# Editing an antibody Fv against a bacterial DUF4258 protein

A tryptophan on a helix was the landmark of this site on a bacterial DUF4258 domain-containing protein. The site also held a hydrophobic patch of strand residues and several acidic side chains. All structures and outcomes here were computed, not measured.

Target: MSRPDRMISSEEIEAVIWNGEVIEDYPEDRRGNSCLIWGVGEGNRVLHVVCAPKVDYLAIITAYLPDPEAWSEDFKRRKP

Starting Fv: VH: QVQLQESGPGLVKPSETLSLTCTVSGFPVNRNSNHWVRQAPGKGLEWLGVIKVFGLTPYNTPFTSRLTISVDTSKNQFSLKLSSVTAADTAVYYCARNGEAALAHWGQGTLVTVSS VL: EIVLTQSPDFQSVTPKEKVTITCRASQSVTTYFHWYQQKPDQSPKLLIKHATTLVSGIPSRFSGSGSGTDFTLTINSLEAEDAATYYCQQIRRLPRTFGQGTKLEIK

This is the structural model for those sequences.
């Protein structure tokens, strides 16, 4: 079920990619190697973007607002 | 703690290449973006360029033909080379590291003088 | 290129005064905007990130406001240690650009 307050703009995704921090690596993803980028979007909200760097481009796999029940207060570390 | 320290020659002759290295400690150099910023004596801050986590290196427009920023992950360092320098390139050079999209971590700066 | 213009260039201020510094962008930067403080002979120090968020460890007398093209840094009760040059920065578009700086001196 989608919620309107979870809409993430392409500009926010771009901002996370250019200004964000790699917090996890996924070397065995089905799309090849990918990683999780942590960043801040508009309204100072934290975003997670999963992407796979390719030779000539960056493939965006998914983007989301991290679940506070699954992540630490800064959203950089997974909860047990 | 993330710490940054610039190193390199303080004096460079005109027309030669200015070369600086920033040593990063506390975190891997390649998991965030790393920047060079300079400040001419008595002047404001000038952003030179960045090396991104994926190796892209956008440079400020006046420097695109002269500037190279590179990374050495084995030494946890990133570097600046500025070719064909003139007196106008005399400045304090800072390395800085991204933190939450802002330049949260700065080196102490190193003065580079371009003079015969 | 997005040009940032700060005002004033220089201000002589008395301790305990409220001080405001403005920064105008030549086009909207939304909230992709930061403030830095640079004391004499020191590296710049991040004060406020994303226009309004005070960095941990920075005194609460500092605040930031604005979005889009018009931004303000406020020091609510100036202290002698706040004598410095203040720079705004935008990161919405490459190249990243700084304002020209605002120098505050204590009277």
């Amino acid at each position: 079920m989608s919620r309107p307050d979870r809409m993430i703009s392409s500009e926010e995704i771009e901002a996370v990619i250019w200004n964000g921090e790699v917090i996890e690596d996924y070397p065995e993803d089905r799309r090849g190697n990918s990683c999780l980028i942590w960043g801040v979007g508009e309204g100072n909200r934290v975003l997670h973007v999963v992407c796979a760097p390719k030779v000539d481009y960056l493939a965006i796999i998914t983007a989301y607002l991290p679940d506070p029940e699954a992540w630490s207060e800064d959203f950089k570390r997974r909860k047990p | 703690q993330v710490q940054l320290q610039e190193s390199g020659p303080g004096l460079v002759k005109p027309s030669e290449t200015l070369s600086l290295t920033c040593t990063v400690s506390g975190f891997p150099v390649n998991r965030n973006s790393n920047h060079w910023v300079r400040q001419a004596p008595g002047k404001g801050l000038e952003w030179l360029g960045v090396i991104k986590v994926f190796g892209l290196t956008p440079y400020n427009t006046p420097f695109t033909s002269r500037l190279t920023i590179s990374v050495d992950t084995s030494k946890n360092q990133f570097s600046l080379k500025l070719s064909s320098v003139t007196a106008a390139d005399t400045a304090v050079y800072y390395c800085a590291r991204n933190g939450e999209a802002a330049l949260a971590h700065w080196g102490q700066g190193t003065l580079v003088t371009v003079s015969s | 290129e997005i040009v940032l213009t700060q005002s004033p260039d220089f201000q002589s201020v008395t301790p305990k005064e409220k001080v405001t510094i403005t920064c105008r962008a030549s086009q909207s930067v939304t909230t992709y905007f930061h403030w830095y403080q640079q004391k004499p002979d020191q590296s710049p120090k991040l004060l406020i990130k994303h226009a309004t968020t005070l960095v941990s460890g920075i005194p609460s007398r500092f605040s930031g406001s604005g979005s889009g093209t018009d931004f303000t840094l406020t020091i609510n009760s100036l202290e002698a240690e706040d004598a410095a040059t203040y720079y705004c920065q935008q990161i919405r578009r490459l190249p990243r650009t700084f304002g020209q700086g605002t120098k505050l001196e204590i009277k």

Numbering ran sequentially along each chain. Each variant was built on, and compared with, the best design so far, called the incumbent.

## Heavy-chain A101Y, light-chain T30F

A101Y with T30F left predicted binding unchanged. The tyrosine packed against target A15, V16, N19, G39 and V40 and added backbone hydrogen bonds, where alanine had only grazed N19. Light-chain position 30 stayed peripheral. The contacts did not explain why nothing was gained.

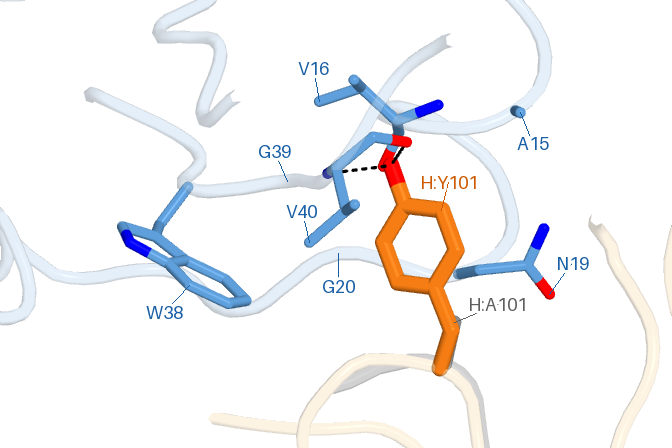
Heavy-chain A101Y near target V16, N19 and V40, with the old side chain gray, the new orange and target residues blue. Only one of the repeated predictions is pictured each time, with dashes for its possible hydrogen bonds; the text follows the consensus of the predictions, so the two can differ.

## Heavy-chain E100G, light-chain R92K

E100G and R92K tied with the incumbent in silico. Glycine gave up most of the packing on target W38. Lysine preserved the salt bridge to target E11, although light-chain R93 lost its own.

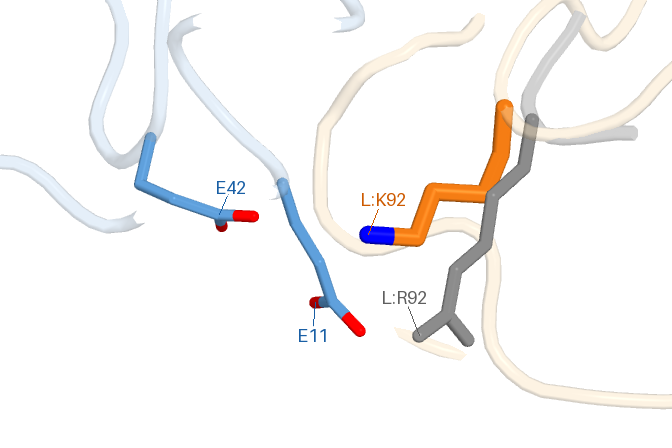
Light-chain R92K beside target E11 and E42.

## Heavy-chain L56M and P58A

The modelled interface improved with L56M and P58A, and both were carried forward. Methionine touched target W18 less than leucine had, alanine retained proline's packing there, and heavy-chain V50 joined in. Heavy-chain F54 lost target I37. Removing proline may have let the loop settle around the tryptophan, but neither edit was tested alone.

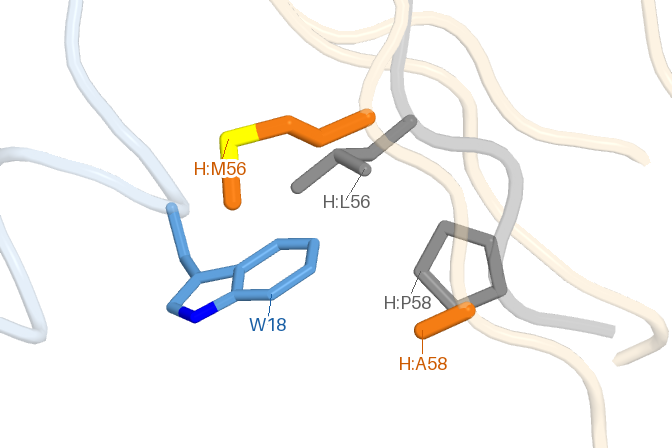
Heavy-chain L56M and P58A around target W18.

## Heavy-chain F54L, light-chain R96F

F54L plus R96F made little difference to the prediction. Leucine held target P53 and L58 in the hydrophobic patch but lost C35. In the light chain, phenylalanine replaced a hydrogen bond to target N19 with packing. Opposing effects could have cancelled.

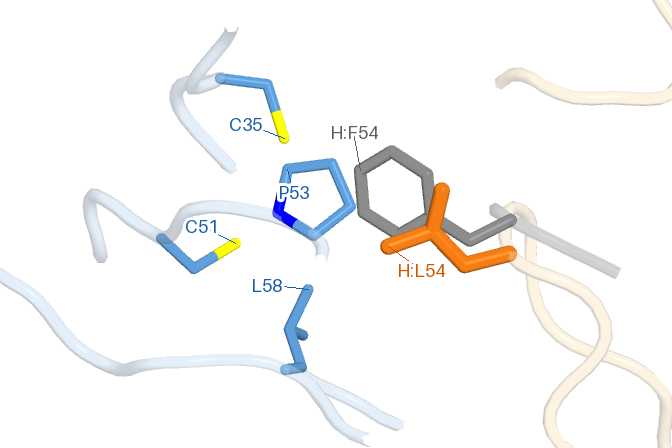
Heavy-chain F54L among target C35, C51, P53 and L58.

## Light-chain R92I and L94I

R92I and L94I were expected neither to help nor to hurt. Position 92 lost its salt bridge to target E11, and position 94 its packing on target W18. Neither isoleucine made lasting contact, suggesting that these CDR-L3 interactions were dispensable.

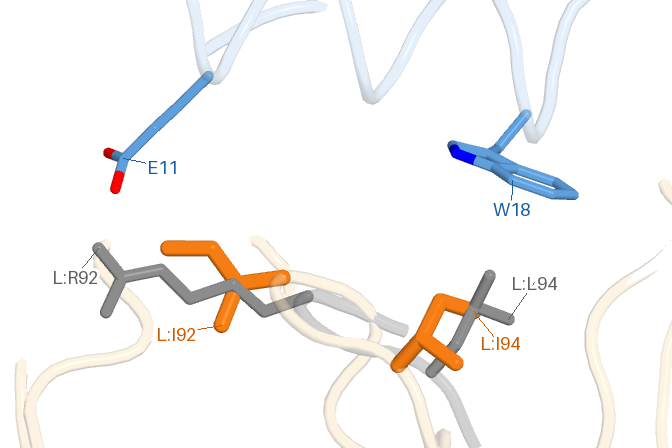
Light-chain R92I and L94I with target E11 and W18.

## Heavy-chain S33Y, light-chain T30V

S33Y with T30V underperformed in silico. Serine had hydrogen-bonded to the target W18 backbone; tyrosine bonded to that of I17 and spread across I17 through E21. Heavy-chain F27 and N32 lost their packing on target E21, perhaps crowded out by the ring. Light-chain V30 also lost threonine's faint contact with target E42.

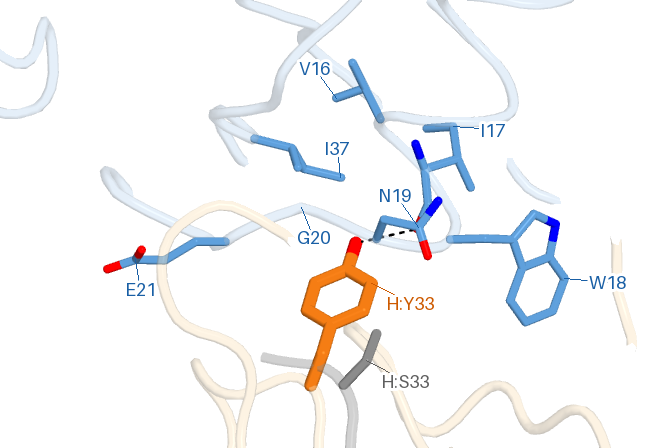
Heavy-chain S33Y along target I17 through E21.

## Heavy-chain E100D, light-chain R96E

E100D and R96E came out ahead in the prediction and entered the incumbent. The shorter aspartate still packed on target W38 and gained a salt bridge to target K76, possibly through better placement of its charge. Light-chain E96 gave up arginine's hydrogen bond to target N19. Elsewhere, heavy-chain F54 regained target I37. Credit belonged to the pair.

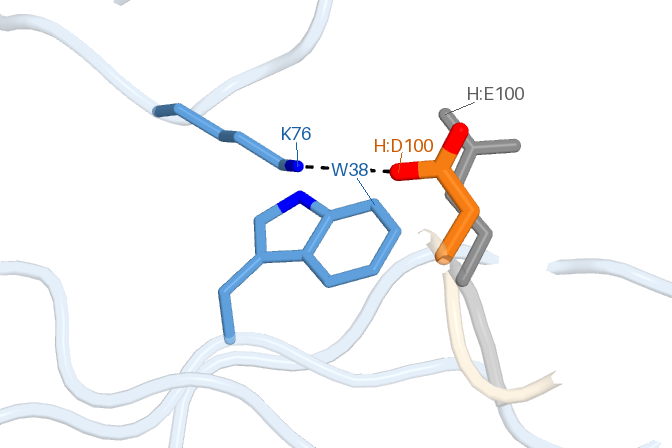
Heavy-chain E100D with target W38 and K76.

## Heavy-chain T57S, light-chain Y32R

T57S and Y32R were predicted to impair binding. Tyrosine had lain against target A15, G41 and E42 and hydrogen-bonded to the E42 backbone. Arginine merely brushed the surface despite nearby acids, suggesting that a ring suited it better than a charge. Heavy-chain position 57 lost only a marginal contact with target W18.

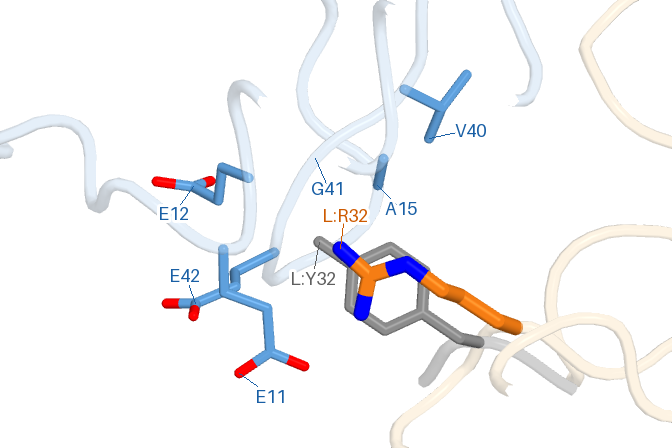
Light-chain Y32R near target A15, G41 and E42.

## Heavy-chain R31Y and N32S

The prediction held steady with R31Y and N32S. Tyrosine kept the packing and backbone-to-backbone hydrogen bond with target V22 but dropped the salt bridge to target D25. Serine loosened the contact with target E21. The backbone pairing may have mattered more than the charge.

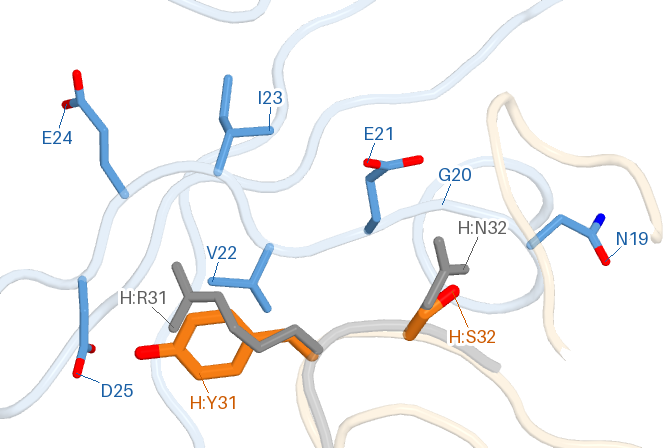
Heavy-chain R31Y and N32S beside target E21, V22 and D25.

## Heavy-chain F54W and D100W

With F54W and D100W, the modelled interface deteriorated. The larger ring at 54 lost target C35 and C51, suggesting a poorer fit. Tryptophan at 100 packed against target W38 and D74 but could not supply the salt bridge to K76.

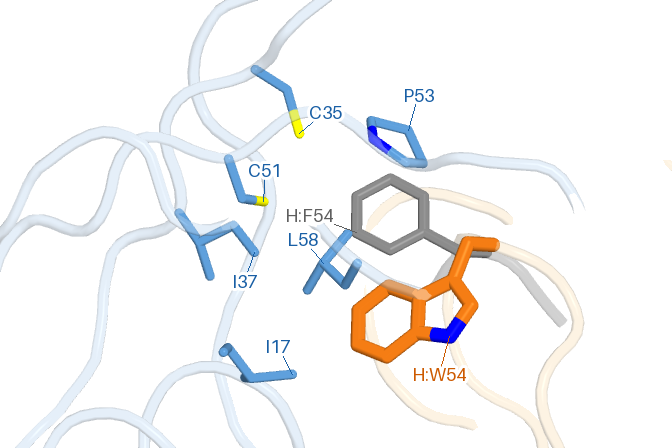
Heavy-chain F54W among target C35, I37, C51, P53 and L58.

## Heavy-chain T57W and N98H

T57W and N98H drew level with the incumbent in the prediction. Tryptophan, like threonine, scarcely reached target W18. Histidine kept the hydrogen bond to the target N19 backbone and added packing, while contacts elsewhere were both gained and lost.

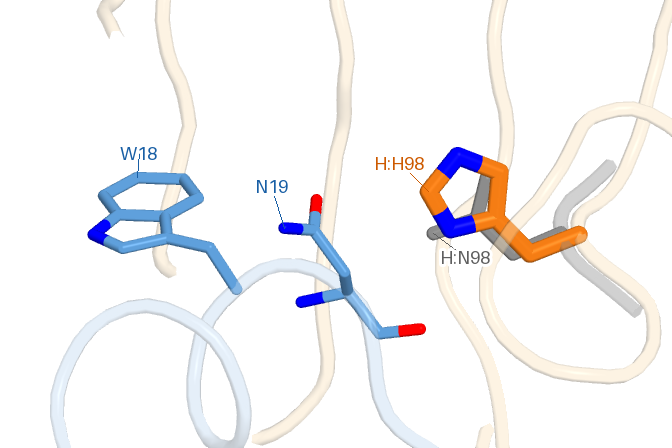
Heavy-chain N98H beside target W18 and N19.

## Heavy-chain F54V, light-chain H50M

F54V with H50M was expected to hurt. Valine retained target P53 and L58 but fell short of C35, I37 and C51. Methionine packed on target V40 and N44 as histidine had, so the underfilled hydrophobic patch seemed the likelier cause.

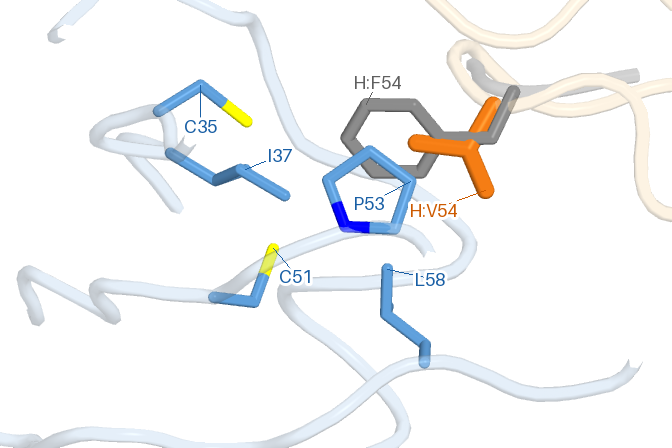
Heavy-chain F54V facing target C35, I37, C51, P53 and L58.

## Heavy-chain F54L and D100G

F54L and D100G came out far behind in the prediction. Leucine lost target C35, I37 and C51, while glycine lost the target K76 salt bridge and most W38 packing. Heavy-chain S33 and light-chain Y32 also lost hydrogen bonds. Both replacements had appeared in neutral variants, so the cost probably reflected their combination or an incumbent with more to lose.

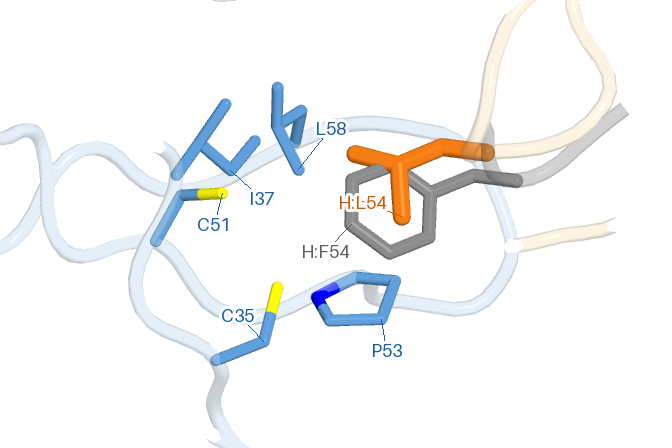
Heavy-chain F54L with target C35, I37, C51, P53 and L58.

## Heavy-chain R31K and D100Y

In silico, R31K with D100Y underperformed. Lysine preserved the target D25 salt bridge and V22 backbone pairing, though not arginine's additional hydrogen bond to V22. Tyrosine packed on target W38 and K76 without aspartate's charge pairing, plausibly the greater loss.

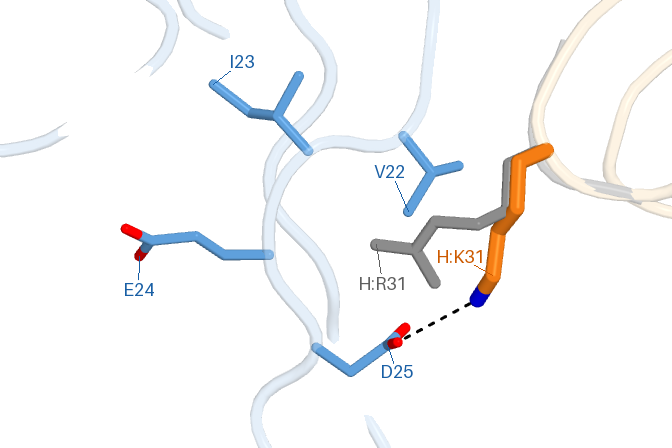
Heavy-chain R31K along target V22 through D25.

## Heavy-chain V50N and K52N

V50N and K52N were predicted to improve binding greatly, and both were kept. Lysine had packed on target I17 and W18; asparagine at 52 hydrogen-bonded to the I17 backbone while staying against W18. Position 50 eased away from that tryptophan. Heavy-chain F54 and M56 gained packing on target I17, and M56 on W18 too, although light-chain Y32 lost its hydrogen bond. The short amide may have drawn CDR-H2 closer, but the edits were not separated.

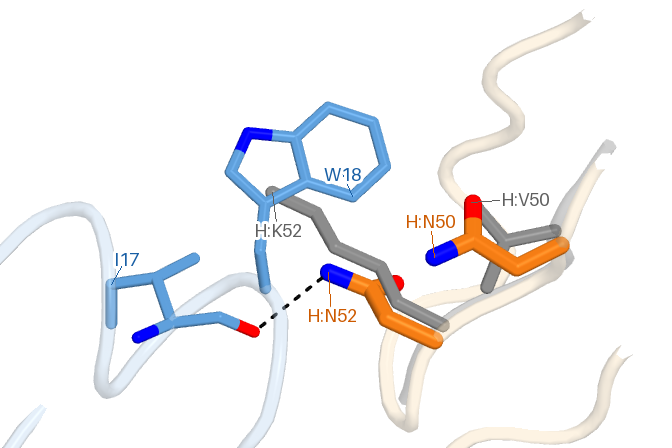
Heavy-chain K52N and V50N beside target I17 and W18.

## The resulting design

The best design carried heavy-chain V50N, K52N, L56M, P58A and E100D with light-chain R96E. It far outperformed the start in silico, and its interface was predicted with confidence.

Final Fv: VH: QVQLQESGPGLVKPSETLSLTCTVSGFPVNRNSNHWVRQAPGKGLEWLGNINVFGMTAYNTPFTSRLTISVDTSKNQFSLKLSSVTAADTAVYYCARNGDAALAHWGQGTLVTVSS VL: EIVLTQSPDFQSVTPKEKVTITCRASQSVTTYFHWYQQKPDQSPKLLIKHATTLVSGIPSRFSGSGSGTDFTLTINSLEAEDAATYYCQQIRRLPETFGQGTKLEIK

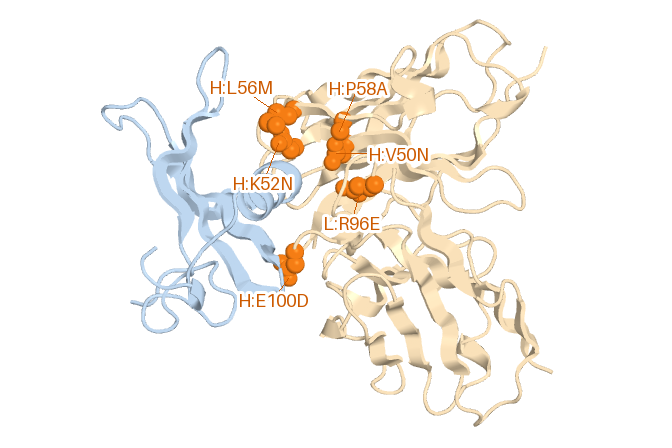
The final complex, with the target pale blue, the binder pale orange and side chains differing from the start as orange spheres.

## What the predictions favored

The predictions favored a CDR-H2 fitted around target I17 and W18, with asparagines at heavy-chain 50 and 52, methionine at 56 and alanine at 58. Heavy-chain F54 covered the hydrophobic patch more fully than leucine, valine or tryptophan. A short acid at heavy-chain 100 paired with target K76, and an aromatic ring at light-chain 32 covered target A15, G41 and E42. Heavy-chain 31 paired with the target V22 backbone under every side chain tried.

Because edits came in pairs, these preferences remained inferences. The changes to avoid appeared to be bulk at heavy-chain 33, resizing heavy-chain F54, removing the charge of heavy-chain D100, and arginine at light-chain 32. Extra packing alone did not reliably improve predicted binding.